# Substitutions in a nanobody against a Macrococcus DUF960 family protein

The target was a DUF960 family protein from Macrococcus: MTKMKAPERYITRGIQGNLSPHLQQILFSLVDTRDNDAEKNGQKADYLSVFHIKRKDKRHIQIKMLQEQPPYNLKYMIQSIEDFKKSKVYVVREDDIDPFYIMLLPTEY

The starting nanobody, numbered sequentially rather than by an antibody scheme, was: DVQLQESGGGLVQAGGSLRLSCAASGSLSSFASVGWWRQAPGKEREFVARILRYGVIELADSVKGRFTISIDSAENTLALQMNRLKPEDTAVYYCFASGNRGYWGQGTQVTVSS

Here is the predicted structure of the unmutated complex.
């Protein structure tokens, strides 16, 4: 019996130096949720997800998740005091025979 | 329709080095990943090393610190530098390029004598 395996998740050096593992996990989880929701509706989400990360106050970070096709724009609020150096992040799904995700900075795209 | 051709295999003593090269008929940068897999006699083909899109490199644990993978953009070739070779590295090494489908080279034999 072949077990199903979740796609592998990769980050670039730019992400490693600029975004905490905690925030990385949150962004990947949001991509998983969006992709699962699309699949349940018989749809395929865009391969490119664009995240904007903004500190709203001392304890809260807003994460806005965008895609173009189909249009998708959701905002999430998380409780976190952690620092972050970059406010815009991409996640790309590679739809090859062994699919995977790569998280990267726009300057690395 | 991409063609991949490996070169650089051969016989080498343990502790030695070899450099494998893979020439491609299409741009290697167009793939989600390009890399190397190997198959020893009586074993399943196993992952060795790859370069993912945006410059992400992945190496199998058994070769970390000994093998280096790179692309020569000018020559459109994928290279695998293998140092401190061990008898257990003996295998046929395959170049692989992946995107919406997979492309395999014909393979090149690497034999490491003790």
């Amino acid at each position: 019996m072949t077990k199903m395996k979740a796609p592998e998740r990769y980050i670039t050096r730019g992400i490693q130096g600029n975004l905490s593992p905690h925030l990385q996990q949150i962004l990947f989880s949001l991509v998983d949720t969006r992709d699962n929701d699309a699949e349940k509706n018989g749809q395929k989400a865009d391969y490119l997800s664009v995240f904007h990360i903004k500190r709203k106050d001392k304890r809260h970070i807003q994460i806005k998740m965008l895609q173009e096709q189909p249009p998708y724009n959701l905002k999430y609020m998380i409780q976190s005091i952690e620092d972050f150096k970059k406010s815009k992040v991409y996640v790309v799904r590679e739809d090859d025979i062994d699919p995977f995700y790569i998280m990267l900075l726009p300057t690395e795209y | 329709d991409v063609q991949l051709q490996e070169s650089g295999g051969g016989l080498v003593q343990a502790g030695g080095s070899l450099r494998l090269s893979c020439a491609a008929s299409g741009s290697l940068s167009s793939f989600a990943s390009v890399g190397w897999w190997r198959q020893a006699p009586g074993k399943e083909r196993e992952f060795v090393a790859r370069i993912l899109r945006y410059g992400v490199i992945e190496l199998a644990d058994s070769v970390k610190g000994r093998f280096t993978i790179s692309i020569d953009s000018a020559e459109n070739t994928l290279a695998l530098q293998m140092n401190r070779l061990k008898p257990e590295d003996t295998a046929v090494y395959y170049c692989f390029a992946s995107g919406n489908r997979g492309y395999w080279g014909q393979g090149t034999q690497v034999t490491v004598s003790s």

All structures were computed, and each change in binding reflects how a structure prediction model scored the interface, not a measurement.

Mutant 1. A32R+E58D was far superior to the starting nanobody by the score and became the template. In CDR1, A32 had rested against target E94, D96 and F100; the arginine lay along target E94, D95 and D96 and formed a salt bridge with E94. In CDR2, the shorter D58 kept the hydrogen bond and packing with target Y10. Binder S98 gained contact with target I97, and binder G99 a backbone hydrogen bond to target D96, while binder R53 and Y54 lost packing with target E94 and V92, respectively. A positive side chain suits this acidic stretch, but neither substitution could be credited alone.

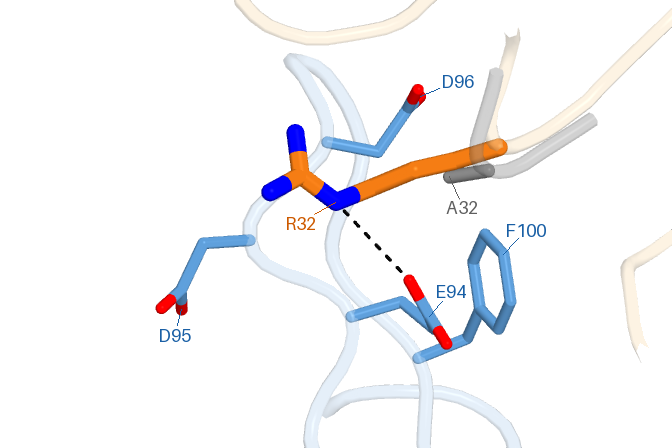
A32R beside target E94, D95, D96 and F100, with the old side chain gray, the new one orange and target residues blue. Throughout, dashed lines are the polar contacts of just the one model drawn; some don't hold up in repeat predictions, and the text doesn't count them.

Mutant 2. R32Y scored about level with the template, so R32 was retained. The tyrosine gave up the salt bridge with target E94, but still lay against target E94, D95 and D96 and also reached F100. This suggested that a positive charge was not essential at binder position 32, and that broader packing by an aromatic ring could make up for it.

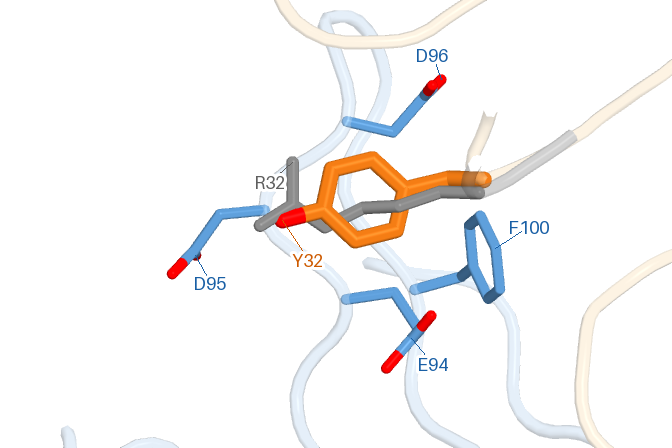
R32Y with target E94, D95, D96 and F100.

Mutant 3. Y54T+D58Q was predicted to destabilize the complex severely and was dropped. In the template, Y54 of CDR2 lay on a hydrophobic patch of target I102, L104 and Y109, and binder D58 hydrogen-bonded to target Y10. The mutant could not be placed reliably on the target, so its contacts were unknown. Threonine may have been too small to cover the patch, although the glutamine could also have contributed.

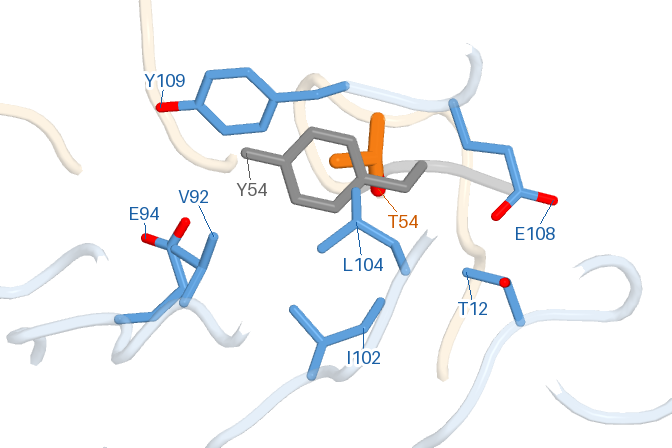
Y54T among target T12, V92, E94, I102, L104, E108 and Y109.

Mutant 4. G99Y was inferior by the score, and the template stood. In CDR3, G99 had used its backbone to hydrogen-bond with target D96 and with the backbone of target I97. The tyrosine made neither bond and only grazed D96. Binder F96 and N100 picked up contacts with this target loop, while binder R32 lost target D95 and binder S98 lost target I97. Adding a side chain appeared to shift how the two loops met.

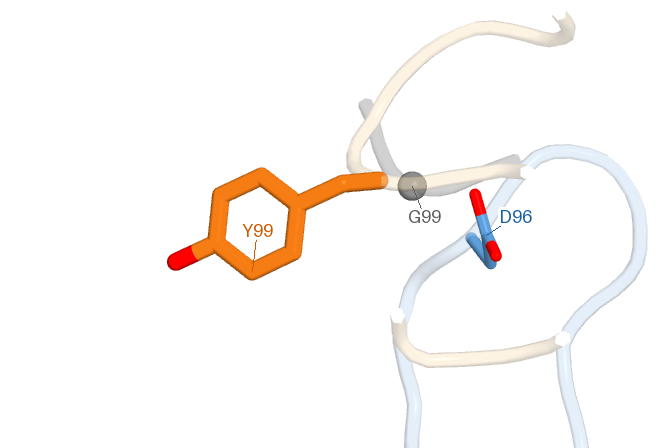
G99Y next to target D96.

Mutant 5. With L52F, the score fell far below the template's, and leucine was kept. L52 in CDR2 had been nestled against the aromatic rings of target Y10 and F100, whereas the mutant had no dependable binding mode. Phenylalanine is also hydrophobic, so the likelier problem was fitting a larger, more rigid side chain into that space.

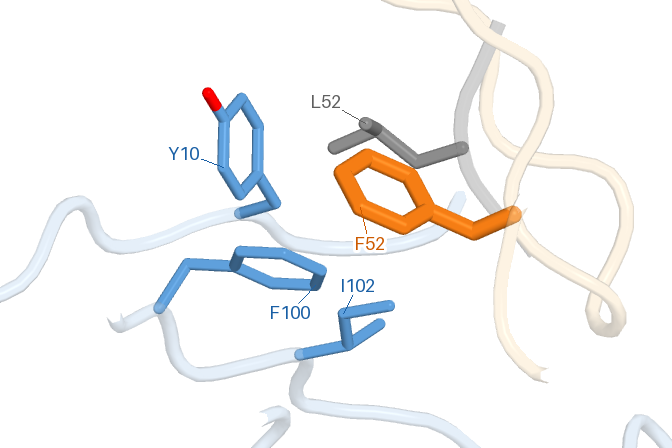
L52F with target Y10, F100 and I102.

Mutant 6. G99L was predicted to destabilize the complex strongly and was not carried forward. The leucine made no consistent contact with the target, and the glycine's backbone bonds to target D96 and I97 disappeared. Binder F96 met target I97 in place of binder S98, and binder R32 lost its packing with target D96. As with tyrosine, a side chain here seemed to prevent the close approach of the backbones.

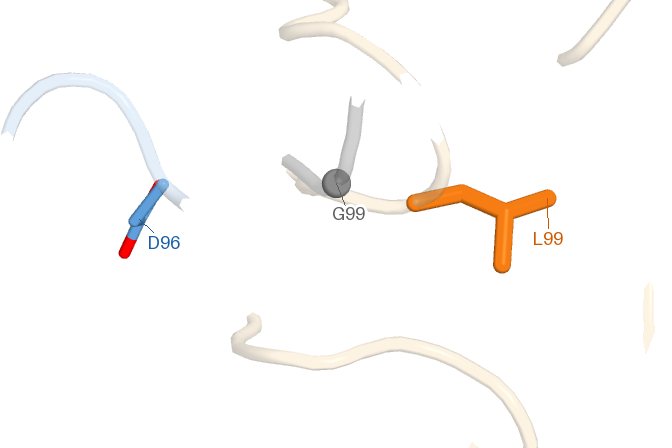
G99L beside target D96.

Mutant 7. R53E+R101G was far inferior by the score and was discarded. R53 in CDR2 had formed a salt bridge with target E94, while R101 in CDR3 had only brushed target I97. No trustworthy arrangement of the complex emerged. Turning an attraction to E94 into a repulsion was the more plausible cause, but the two substitutions were not tested apart.

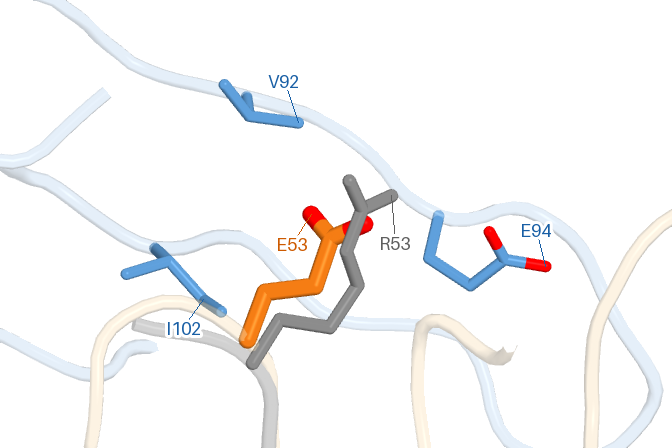
R53E near target V92, E94 and I102.

Mutant 8. Y54F was predicted to stabilize the complex and became the new template. The phenylalanine kept the tyrosine's contacts with target I102, L104 and Y109 and added target V92. The two side chains differ only by a hydroxyl, which is costly to bury without a hydrogen-bonding partner. Removing it probably let the ring settle more fully onto this largely nonpolar face of the target's strands.

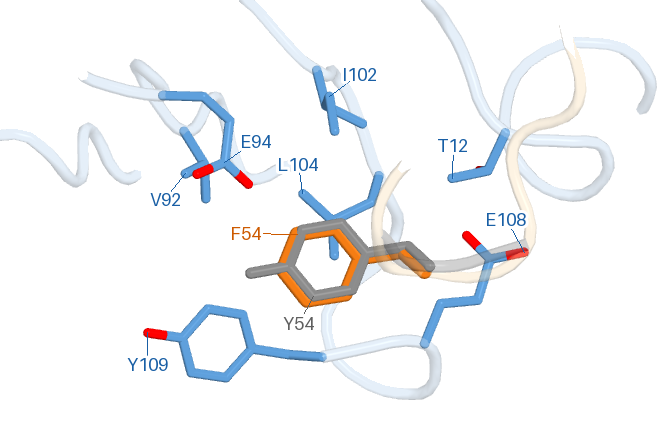
Y54F among target T12, V92, E94, I102, L104, E108 and Y109.

Mutant 9. By the score, G99K was far inferior to the new template, so glycine stayed. The backbone hydrogen bonds to target D96 and I97 were lost, and the lysine found no lasting partner despite the acidic residues nearby. Binder F96 gained contact with target I97, but binder R32 lost its packing along target E94, D95 and D96. A complementary charge apparently could not replace the backbone fit.

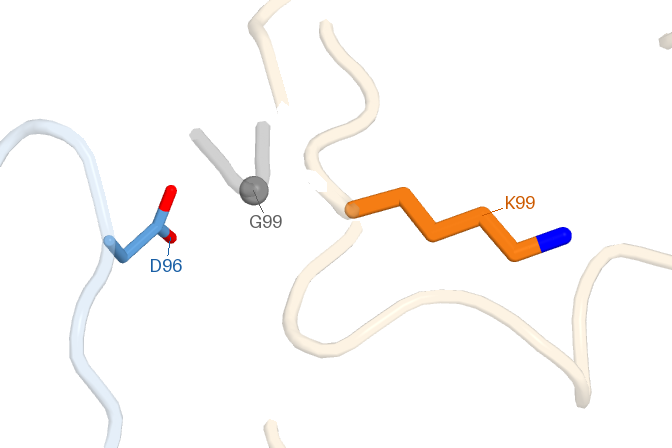
G99K with target D96.

Mutant 10. For R53Y+G99N, the prediction was a large destabilization, and neither substitution was kept. Binder R53 had supplied a salt bridge to target E94, and binder G99 the backbone bonds to target D96 and I97. The mutant's placement was too uncertain to read contacts from. Tyrosine cannot form that salt bridge, and even a modest asparagine might crowd the loop, so either could have been responsible.

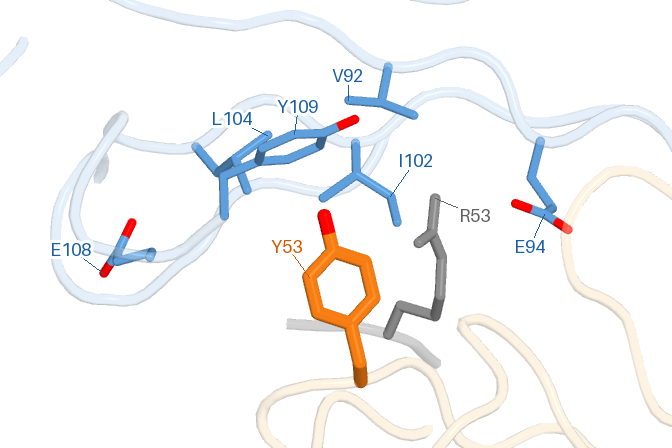
R53Y with target V92, E94, I102, L104, E108 and Y109.

Mutant 11. L52V+N100K proved far inferior by the score, leaving the template unchanged. Binder V52 still touched target Y10 and F100, and K100 in CDR3 skimmed target I97 much as the asparagine had. Binder R53 gained packing with target E94, and binder R32 lost it with target D95. These small differences did not explain so large a drop. Looser packing by the shorter valine was one possibility, but the lysine could not be ruled out.

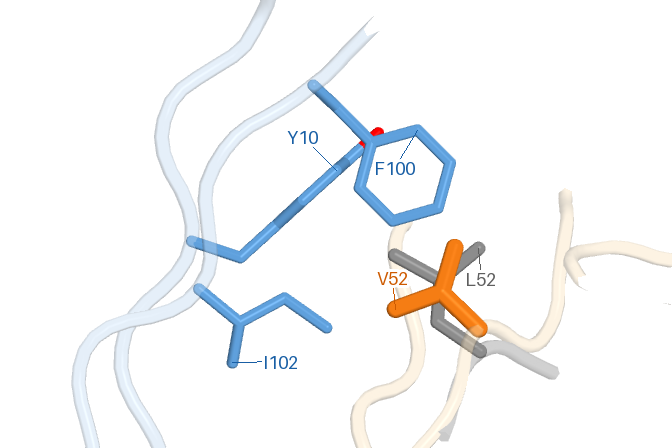
L52V beside target Y10, F100 and I102.

Mutant 12. N100G was predicted to destabilize the complex and was set aside. Binder N100 had made only marginal contact with target I97, and the glycine formed a backbone hydrogen bond to target D96. However, neighboring binder G99 lost its bond to the backbone of target I97, and binder R32 lost contact with target D95. A second consecutive glycine may have loosened CDR3 and disturbed its pairing with the target loop.

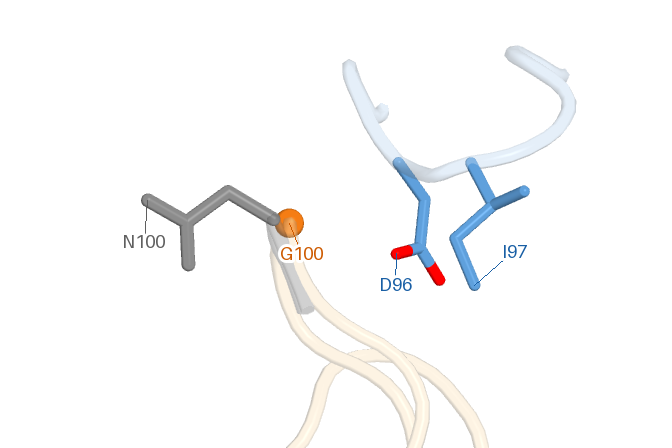
N100G next to target D96 and I97.

Mutant 13. V56G+G99M was far inferior to the template by the score and was not adopted. V56 in CDR2 had leaned on target Y10 and T12, and binder G99 had bonded to target D96 and I97. The model gave no reliable position for the mutant. One substitution removed a packing side chain and the other added bulk where it had already been poorly tolerated, so both may have contributed.

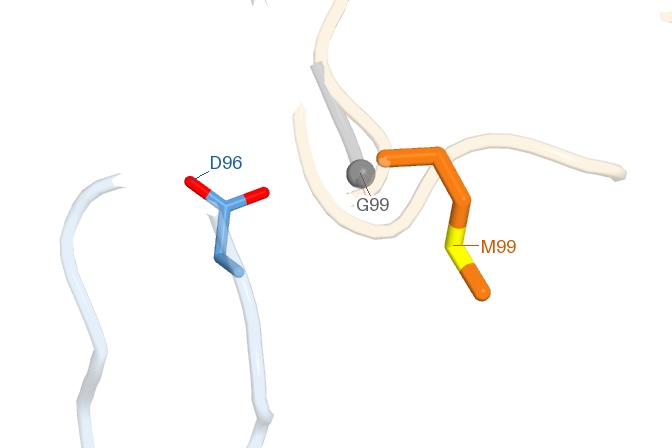
G99M near target D96, with the mutant laid onto the earlier design's pose.

Mutant 14. R53K was predicted to destabilize the complex greatly, and arginine was retained. The lysine preserved the salt bridge with target E94 and even added packing against it, so the contacts did not account for the result. Arginine's longer reach and flat guanidinium group, which can donate several hydrogen bonds, may have mattered. Positive charge alone did not appear sufficient at this position.

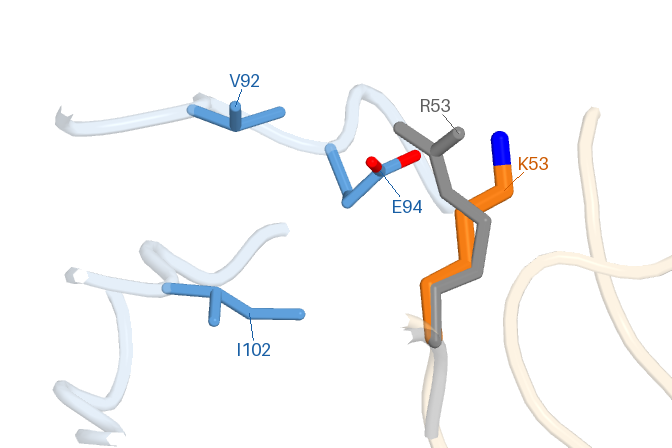
R53K with target V92, E94 and I102.

Mutant 15. G99R came out far inferior by the score and was dropped. In place of the glycine's backbone bonds to target D96 and I97, the arginine made only glancing contact with target D95 and D96. Binder R32 lost its packing with those two aspartates, and binder S98 lost target I97. Like the lysine, it suggested that room for the backbone mattered more here than charge.

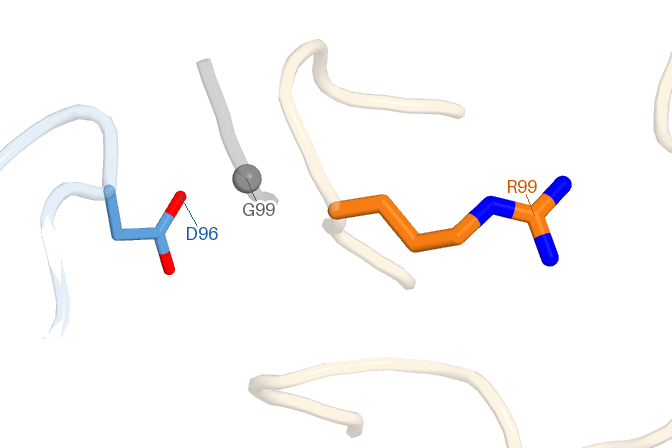
G99R beside target D96.

Mutant 16. S33R was superior by the score and was carried forward as the template. S33 in CDR1 had made no consistent contact with the target. The arginine formed salt bridges with target E8 and D96, hydrogen-bonded to the backbone of target D98 and lay against target F100. Binder R32 exchanged target D95 for F100, and binder D58 lost its hydrogen bond to target Y10. The gain probably came from a long, positive side chain reaching acidic groups that serine could not.

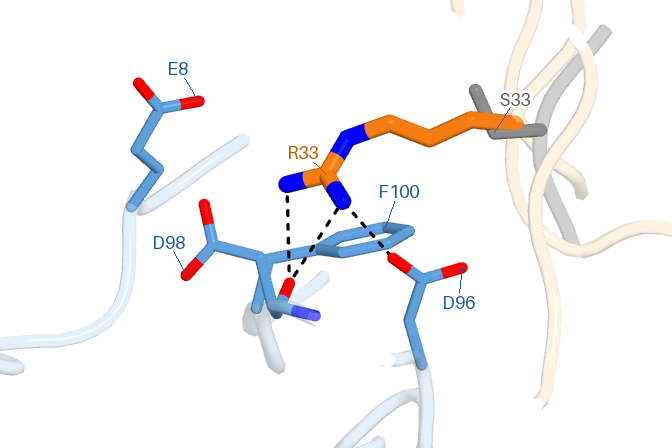
S33R among target E8, D96, D98 and F100.

Mutant 17. F54P led to a severe predicted destabilization, so phenylalanine remained. Its ring had covered target V92, I102, L104 and Y109, and the proline mutant could not be positioned with any certainty. Proline offers much less surface to such a patch and also restricts the backbone, which may have distorted CDR2.

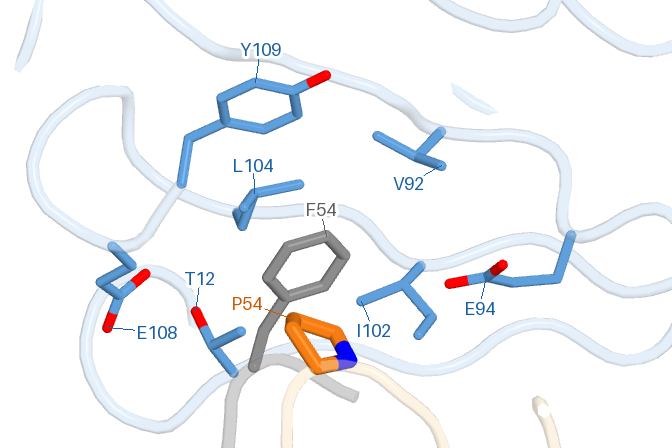
F54P laid onto the earlier design's pose, with target T12, V92, E94, I102, L104, E108 and Y109.

Mutant 18. R33K+L52Y was far inferior by the score and was discarded. Binder R33 had engaged target E8, D96, D98 and F100, and binder L52 had sat against target Y10 and F100. The modelled complex was too uncertain to show what replaced these contacts. Lysine may have been unable to serve so many partners at once, and tyrosine resembled the phenylalanine that had fared poorly at position 52, but their effects could not be separated.

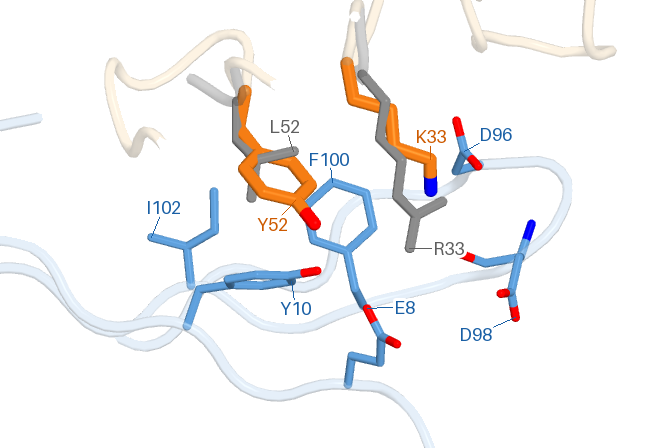
R33K+L52Y laid onto the earlier design's pose, with target E8, Y10, D96, D98, F100 and I102.

Mutant 19. L52I+F54M was predicted to destabilize the complex strongly, and the template was kept. Binder L52 had contacted target Y10 and F100, and binder F54 the patch of target V92, I102, L104 and Y109. No credible binding mode was found for the mutant. Both replacements were hydrophobic, which suggested that side-chain shape mattered at one or both positions.

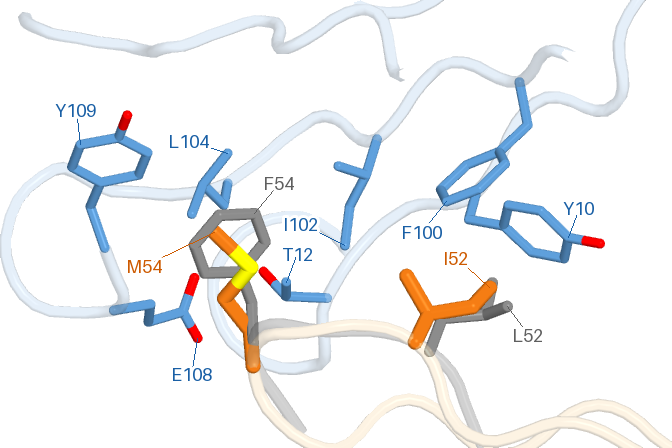
L52I+F54M with target Y10, T12, F100, I102, L104, E108 and Y109.

The best design overall was mutant 16, which carried A32R+S33R+Y54F+E58D. It was far superior to the starting nanobody by the score, and its interface was predicted with confidence.

Its sequence was: DVQLQESGGGLVQAGGSLRLSCAASGSLSSFRRVGWWRQAPGKEREFVARILRFGVIDLADSVKGRFTISIDSAENTLALQMNRLKPEDTAVYYCFASGNRGYWGQGTQVTVSS

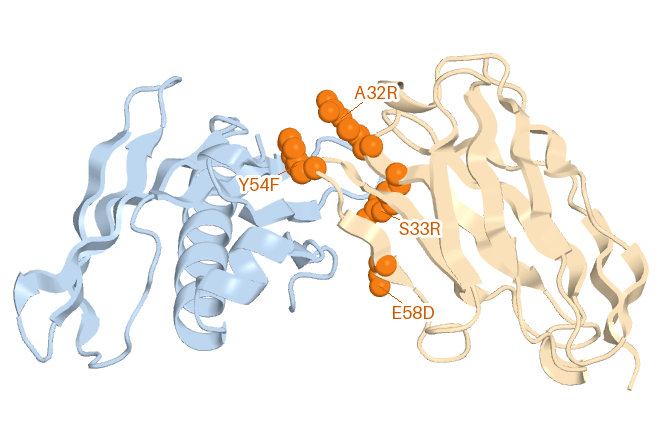
The whole final complex, with the target pale blue, the binder pale orange and the side chains that differ from the start as orange spheres.

Against the target's acidic residues, the predictions favored arginine at binder position 33, bridging target E8 and D96, and at position 53, paired with target E94, where lysine was no substitute. Binder position 32 accepted arginine or tyrosine about equally, so a large side chain lying along target E94 to D96 seemed to suffice.

On the target's nonpolar surface, they favored phenylalanine at binder position 54, over target V92, I102, L104 and Y109, and leucine at position 52, against target Y10 and F100. Binder R50, V56 and D58 completed the contacts around target Y10, although none was tested alone. In CDR3, they favored glycine at position 99, whose backbone bonded to target D96 and I97 alongside binder S98.

The changes to avoid, by these predictions, were adding a side chain at binder position 99, even a positive one, placing a second glycine at 100, putting an aromatic ring at 52, removing the ring at 54 and replacing R53. Matching the target's charge or hydrophobicity appeared to help only where the side chain's shape also fitted and the CDR3 backbone could stay close to the target loop.